Biochemist: A phenylalanine on a helix, with leucine and glutamate nearby, stands out at this site on a bacterial GIY-YIG domain-containing protein.

The target sequence is: MAYSVYILKSKIDGNLYIGQTENISRRLEAHFEGHVKSTKNRRPLTLVHIEHFDSRSEAMRREKEIKRISSKDFKRRLRKRSFG

The starting binder, a nanobody, is: QVQLVESGGGLVQPGGSLRLSCAASRSIAGDLYMGWYRQAPGKERESVASHFLGGRTAYADSVKGRFTISRDNAKNTVYLQMNSLKPEDTAVYYCTTVSRSVPGLSWGQGTQVTVSS

Predicted structure:
Amino acid sequence: MAYSVYILKSKIDGNLYIGQTENISRRLEAHFEGHVKSTKNRRPLTLVHIEHFDSRSEAMRREKEIKRISSKDFKRRLRKRSFG
Amino acid sequence: QVQLVESGGGLVQPGGSLRLSCAASRSIAGDLYMGWYRQAPGKERESVASHFLGGRTAYADSVKGRFTISRDNAKNTVYLQMNSLKPEDTAVYYCTTVSRSVPGLSWGQGTQVTVSS
């Protein structure tokens, strides 16, 4: 089963949430329905990015990279996608 | 590399109905997530309806009971049935999918829905 690194944008605070999962359908459902504590009070959420990987270690490495190294430029582009 | 083409928008009176279609250039039967979003002028794009693998759905509070997302895998098409339309539903509507095999989101160009007397 594929692993995914995904990025949600909060409509309330305009900031991103970066996560990793082996079941993107179930995880997105949980976020959107308010079953994820860290994003419950940040809804509505918009999925703005996703990448797929064959292994958990690759996905975890990419998740950390997005959070740390490429975050300013990459994050800025993702925040602007919703408006063109 | 999917192309998504939204259609079915138009001008409609309050209380009316529209059915939006999102035609995909490939099979969507195995897609992990499908969603309808909307964006009004000067506003952020917001989630409206979601269809998850396994058939479960979720809706924004503002449209619950009025909108229904569905799909027809044989036609490679996702639908949004919109009933009891209100002026506040005026927006450009976009569909998107998440594929198991192709990374990233795919978006269409959108279809305009205008609810006005």

How do they meet?

Structural biologist: That residue is target Phe32. The nanobody's CDR1 and CDR2 loops cover its helix, while CDR3 and part of the framework lie along a neighboring strand. Numbering is sequential along each chain, with no antibody scheme. Structures and outcomes are computed rather than measured, with binding changes reflecting how a structure prediction model rates each interface.

Biochemist: What happens with serine in place of Gly104, in the binder's CDR3?

Structural biologist: The glycine only grazes target Ile50. Predicted affinity is essentially unchanged, so the starting design remains the current lead. The mutant has no reliable pose from which to read serine's contacts.

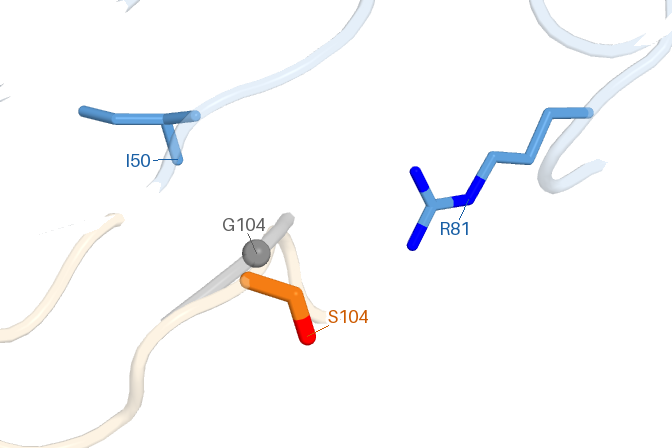
Serine in place of binder Gly104 near target Ile50 and Arg81, with the old residue gray, the new one orange and the target's residues blue. The close-ups each come from a single predicted structure, whose polar contacts are dashed; the description keeps to bonds found in a majority of the models.

Biochemist: And asparagine in place of Pro103, next door?

Structural biologist: The proline brushes target His52. Predicted affinity rises, and this mutant becomes the current lead. Asn103 rests against target Glu51 and hydrogen-bonds to the backbone of target His52. Its amide probably suits the strand's exposed polar groups, which proline's ring cannot satisfy.

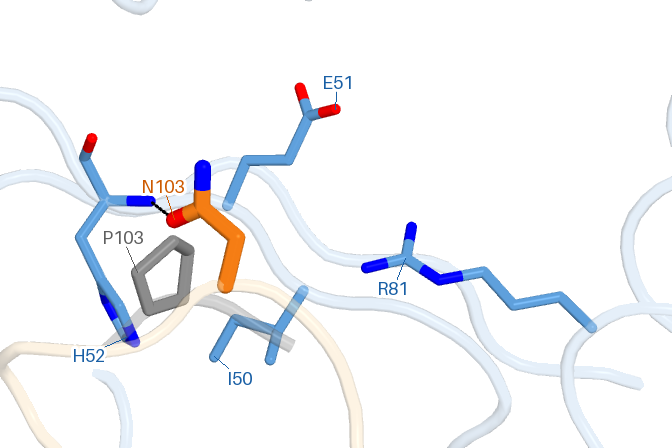
Asparagine in place of binder Pro103, with target Ile50, Glu51, His52 and Arg81.

Biochemist: What about proline in place of Phe52, in CDR2?

Structural biologist: The phenylalanine lies across Ser25, Leu28, Glu29 and Phe32 of the target helix. The calculation strongly disfavors the replacement and gives no dependable pose. Proline likely removes a broad nonpolar contact and may also distort the loop.

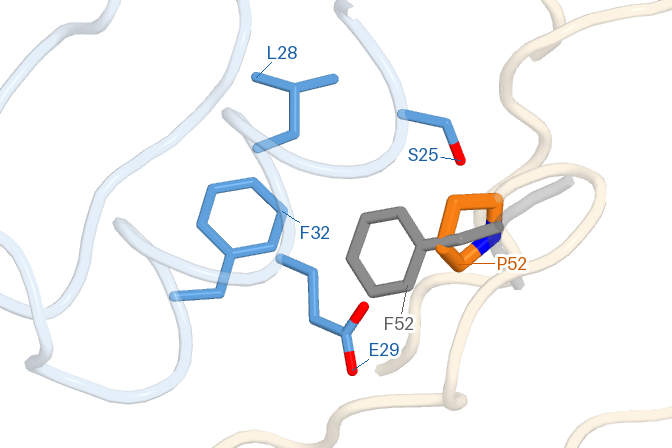
Proline in place of binder Phe52, overlaid on the earlier pose, with target Ser25, Leu28, Glu29 and Phe32.

Biochemist: How does lysine in place of Arg100 fare?

Structural biologist: This CDR3 arginine skims target Met1, Ala2 and His52. Predicted affinity holds about level, and the current lead stays. Lysine just reaches target His52, so one long, positive side chain seems much like another here.

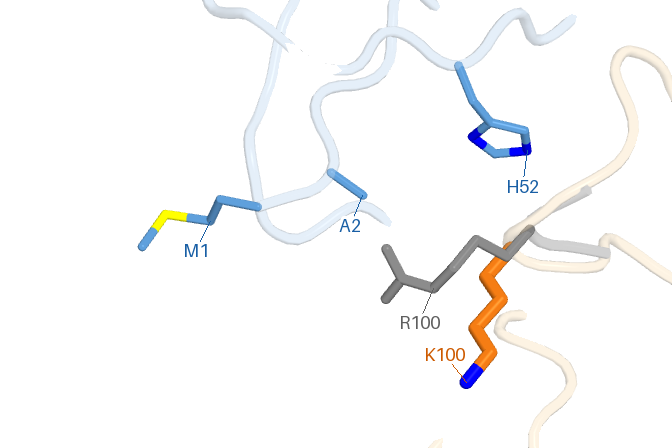
Lysine in place of binder Arg100, with target Met1, Ala2 and His52.

Biochemist: And glycine in place of Arg100, giving up the side chain that skims those residues?

Structural biologist: That mutant is more likely to bind, by the model, and becomes the current lead. Gly100 lightly touches target Ala2 and His52, while the backbone of binder Ser99 loses its hydrogen bond to target His52. The contacts don't explain the gain; perhaps glycine lets the loop settle more comfortably.

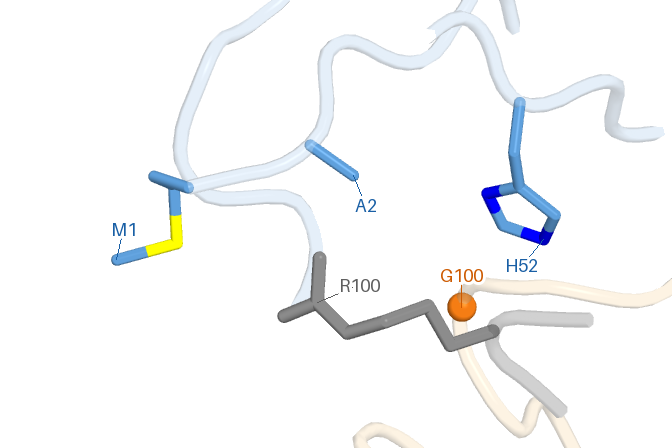
Glycine in place of binder Arg100, with target Met1, Ala2 and His52.

Biochemist: What does glutamate in place of Leu105 do?

Structural biologist: This CDR3 leucine nestles against Leu47 and Val48 on the target strand. Predicted affinity falls sharply. No trustworthy pose emerges, but pressing a charge against nonpolar side chains would probably cost it water without supplying a partner.

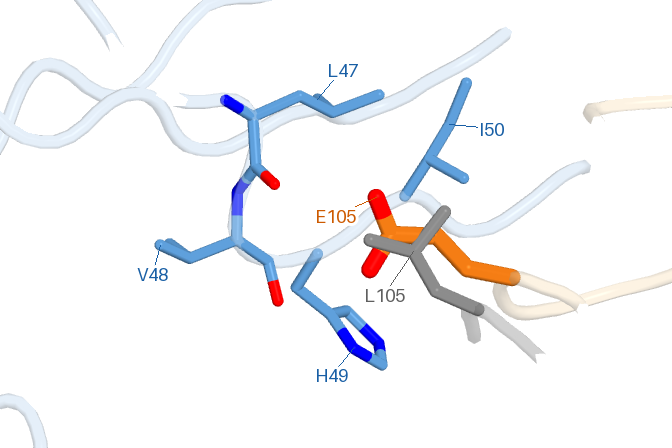
Glutamate in place of binder Leu105, with target Leu47, Val48, His49 and Ile50.

Biochemist: What about histidine in place of Gly100?

Structural biologist: The glycine has only its light touch on target Ala2 and His52. Histidine is disfavored by the calculation. It grazes target Met1 and His52, and the bond from binder Ser99 to target His52 returns. A side chain here may hold the loop in its earlier, less suitable shape.

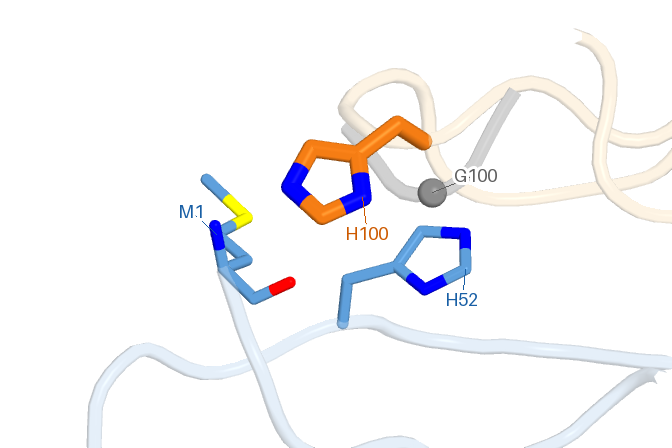
Histidine in place of binder Gly100, with target Met1 and His52.

Biochemist: And alanine in place of Ser50, in CDR2?

Structural biologist: The serine sits against target Phe32. The calculation has no real preference, so serine stays. Alanine meets the same ring, suggesting that the hydroxyl adds little to this contact.

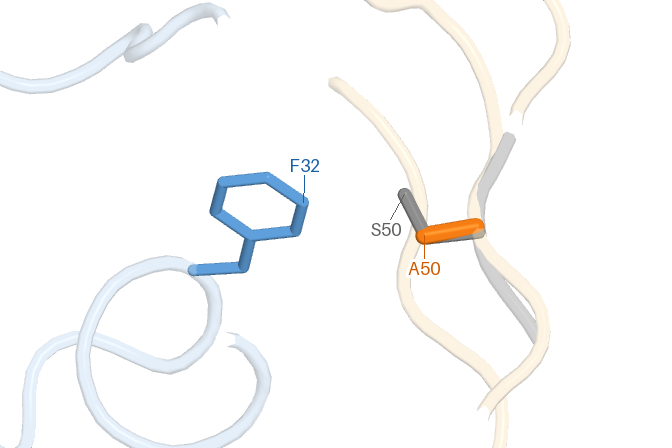
Alanine in place of binder Ser50, with target Phe32.

Biochemist: How about histidine in place of Arg56, in the same loop?

Structural biologist: The arginine lies against target Glu29 and forms a salt bridge with it. By the model, this mutant is far less likely to bind. Its placement is uncertain, but histidine, shorter and mostly uncharged, probably cannot maintain the bridge.

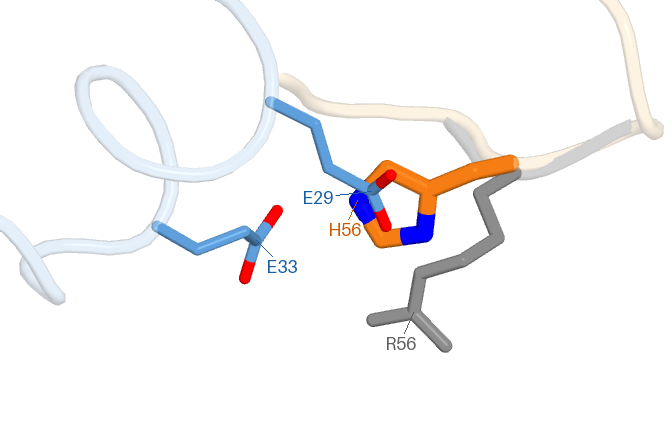
Histidine in place of binder Arg56, overlaid on the earlier pose, with target Glu29 and Glu33.

Biochemist: What comes of glutamine in place of Gly100?

Structural biologist: Compared with the glycine, which brushes target Ala2 and His52, predicted affinity falls. Yet glutamine hydrogen-bonds to the backbone of target Met1, binder Ser99 regains its bond to target His52, and binder Leu105 reaches target His49. Added contacts need not help; glycine's backbone freedom may be worth more.

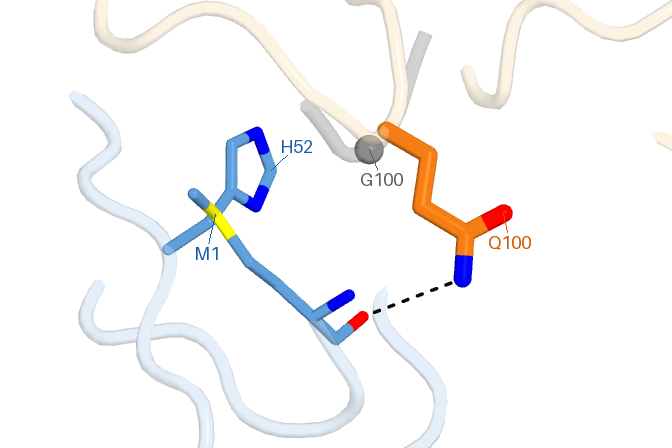
Glutamine in place of binder Gly100, with target Met1 and His52.

Biochemist: And glutamate in place of Gly104?

Structural biologist: In the current lead, this glycine shares a backbone-to-backbone hydrogen bond with target Ile50. Glutamate is heavily disfavored by the calculation, with no settled pose. A side chain may obstruct that close approach. Serine made little difference, but in the starting design, which lacked this bond.

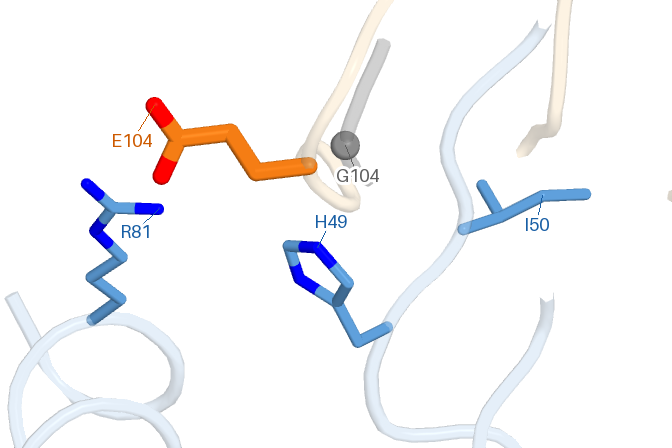
Glutamate in place of binder Gly104, with target His49, Ile50 and Arg81.

Biochemist: What about histidine in place of Leu32, threonine in place of Val98 and glycine in place of Val102, together?

Structural biologist: In CDR1, Leu32 contacts target Ile24, and its backbone bonds to target Ser25. In CDR3, Val98 leans on target Ile50, and the Val102 backbone bonds to target His52. Predicted affinity falls steeply, and the pose is unresolved. Making nonpolar contacts more polar could be responsible, but no single replacement can be blamed.

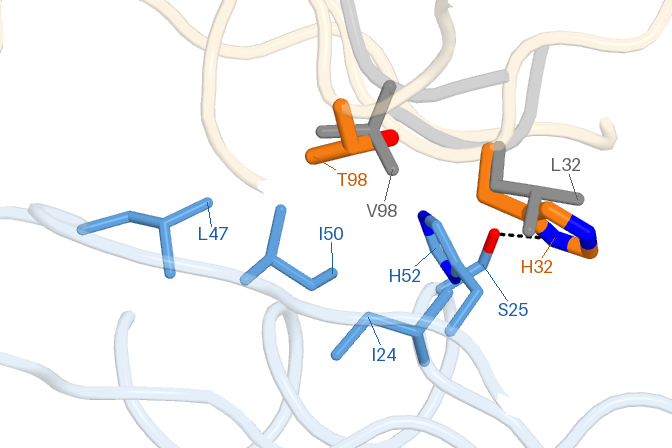
Histidine in place of binder Leu32 and threonine in place of Val98, with target Ile24, Ser25, Leu47, Ile50 and His52.

Biochemist: How does alanine in place of Gly104 compare?

Structural biologist: The glycine again pairs with the backbone of target Ile50. The model makes this mutant much less likely to bind and cannot place it reliably. Even a methyl group seems too much once the backbones are paired.

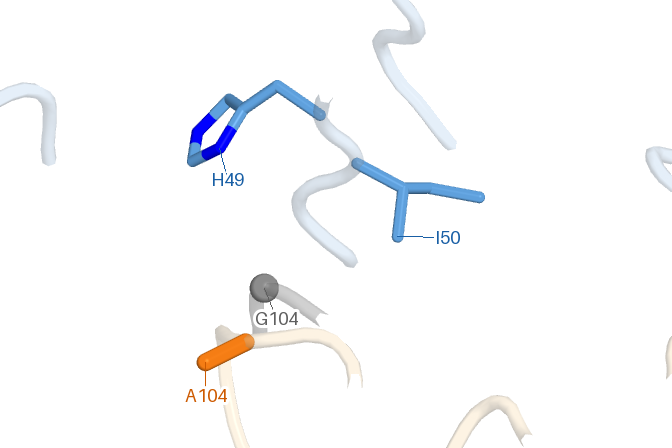
Alanine in place of binder Gly104, overlaid on the earlier pose, with target His49 and Ile50.

Biochemist: And threonine in place of Met34, in CDR1?

Structural biologist: The methionine has no consistent contact with the target. The calculation favors threonine, which joins the current lead. It makes no lasting contact either, so the interface offers no explanation, though an indirect effect on the loop is possible.

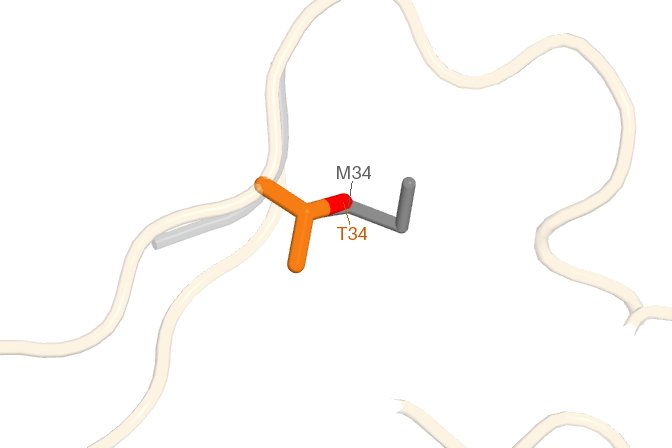
Threonine in place of binder Met34, with no target residue near enough to draw.

Biochemist: What about glycine in place of Ser99?

Structural biologist: In the current lead, this CDR3 serine has no stable hold on the target. Predicted affinity scarcely moves, and serine stays. Glycine is similarly disengaged, which may be why.

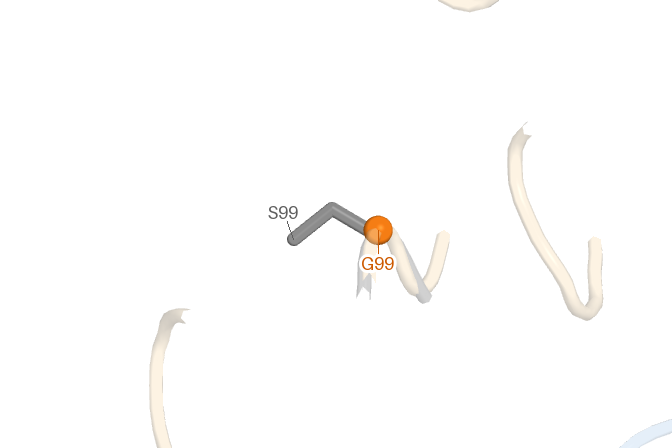
Glycine in place of binder Ser99, with no target residue near enough to draw.

Biochemist: Suppose we combine arginine in place of Leu53, aspartate in place of Gly55 and glycine in place of Ser99?

Structural biologist: Only Leu53, in CDR2, steadily engages the target, bonding through its backbone to target Ser25. Predicted affinity rises, and all three enter the current lead. Arg53 keeps that bond and also rests against the serine, while Asp55 and Gly99 make no persistent contact. Binder framework Ser47 now meets target Thr46. The added packing may help, but the credit belongs to the combination; Gly99 alone made little difference.

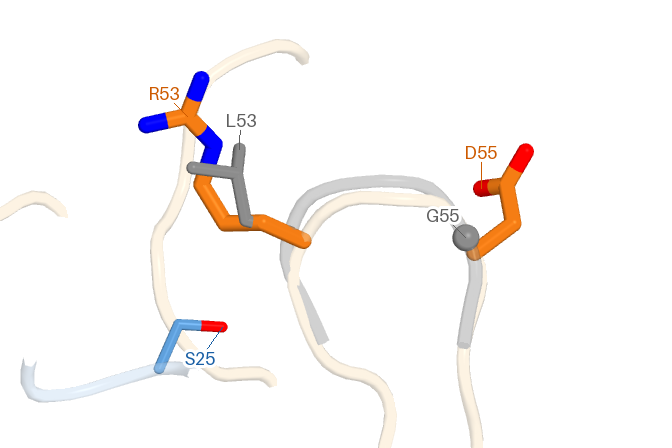
Arginine in place of binder Leu53 and aspartate in place of Gly55, with target Ser25.

Biochemist: And tyrosine in place of Gly104?

Structural biologist: The glycine still has its backbone bond to target Ile50. There is a large fall in predicted affinity, with no credible pose. As with alanine and glutamate, crowding of the paired backbones is a plausible cause.

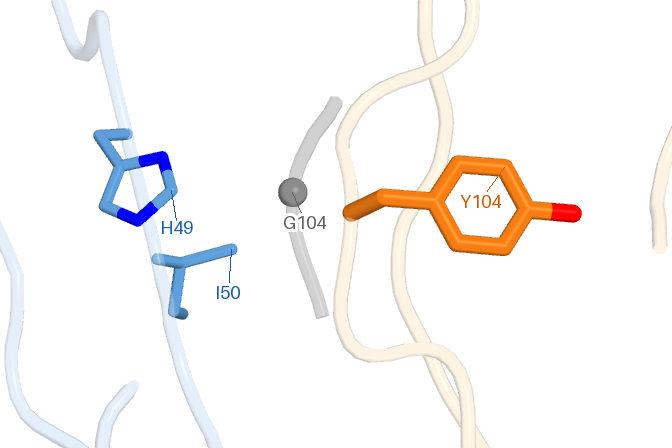
Tyrosine in place of binder Gly104, overlaid on the earlier pose, with target His49 and Ile50.

Biochemist: What of glycine in place of Ser50, serine in place of Phe52 and proline in place of Arg56?

Structural biologist: All face the target helix from CDR2: Ser50 touches target Phe32, Phe52 covers target Leu28, Glu29 and Phe32, and Arg56 pairs with target Glu29. The combination is strongly disfavored by the calculation, and its pose is uncertain. Losing both ring and charge fits the earlier single mutants, though their shares here cannot be separated.

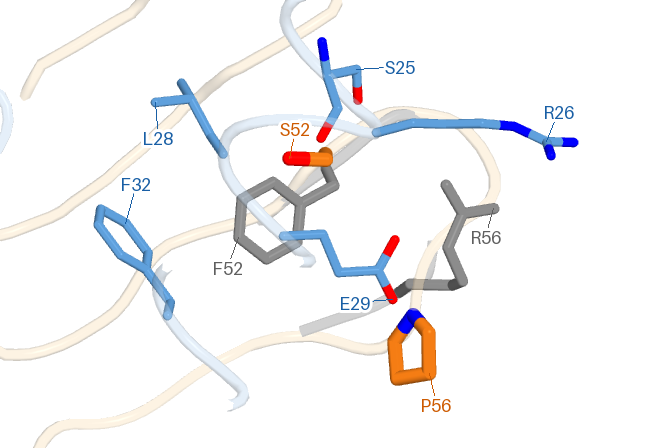
Serine in place of binder Phe52 and proline in place of Arg56, overlaid on the earlier pose, with target Ser25, Arg26, Leu28, Glu29 and Phe32.

Biochemist: How about phenylalanine in place of Leu105?

Structural biologist: The leucine still sits against target Leu47 and Val48. Binding becomes far less likely, by the model, and no clear pose results. Since glutamate also fares badly, this spot probably requires leucine's shape as well as its nonpolar character.

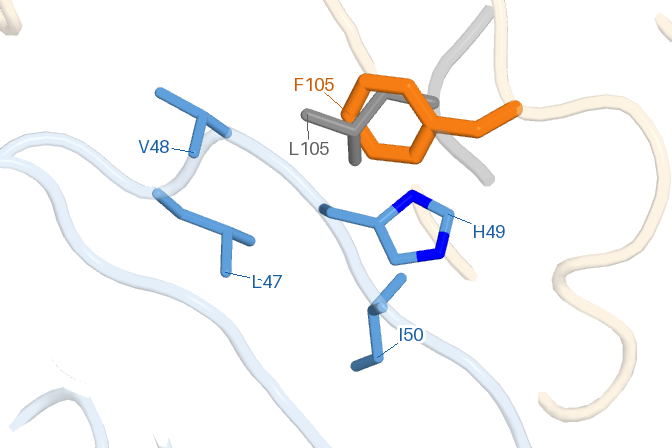
Phenylalanine in place of binder Leu105, overlaid on the earlier pose, with target Leu47, Val48, His49 and Ile50.

Biochemist: Which design comes out best overall?

Structural biologist: The one carrying Thr34, Arg53, Asp55, Gly99, Gly100 and Asn103. Its predicted affinity is far above the starting design's, and its interface is modelled with confidence.

Its sequence is: QVQLVESGGGLVQPGGSLRLSCAASRSIAGDLYTGWYRQAPGKERESVASHFRGDRTAYADSVKGRFTISRDNAKNTVYLQMNSLKPEDTAVYYCTTVGGSVNGLSWGQGTQVTVSS

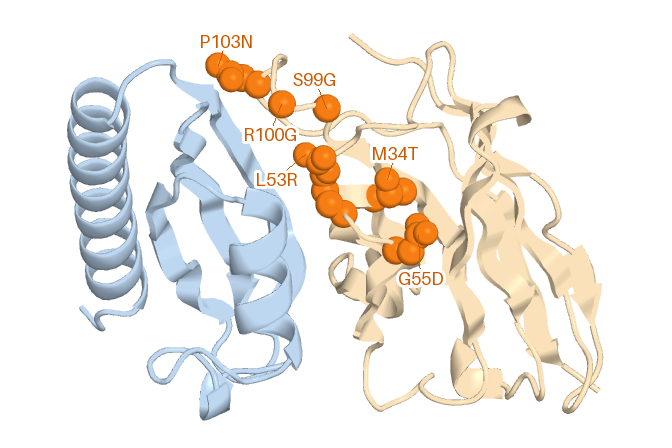
The whole final complex, with the target pale blue, the binder pale orange and side chains that differ from the start as orange spheres.

Biochemist: So what does this target want from a binder?

Structural biologist: On the helix, the predictions favor an aromatic ring at binder position 52, over target Leu28 and Phe32, and arginine at 56 to pair with target Glu29. Serine or alanine serves at binder position 50. Binder Leu32 and Tyr33 extend the nonpolar cover, and Arg53 meets target Ser25, though none is tested alone.

Along the strand, they favor a close-fitting CDR3: asparagine at 103 to bond with the target backbone, glycine at 104 to pair with target Ile50, leucine at 105 against target Leu47 and Val48, and glycine at 100. Binder Thr34 is favored too, without steady contact. In the unvaried framework, Tyr37 and Ser47 rest on target Thr46, while Glu44 and Glu46 form salt bridges with target Lys9 and Lys11, respectively.

The predictions argue against proline at binder position 52, histidine at 56, long or bulky side chains at 100, a charge like glutamate's or a ring like phenylalanine's at 105, and adding a side chain at 104 once its backbone is paired with the target.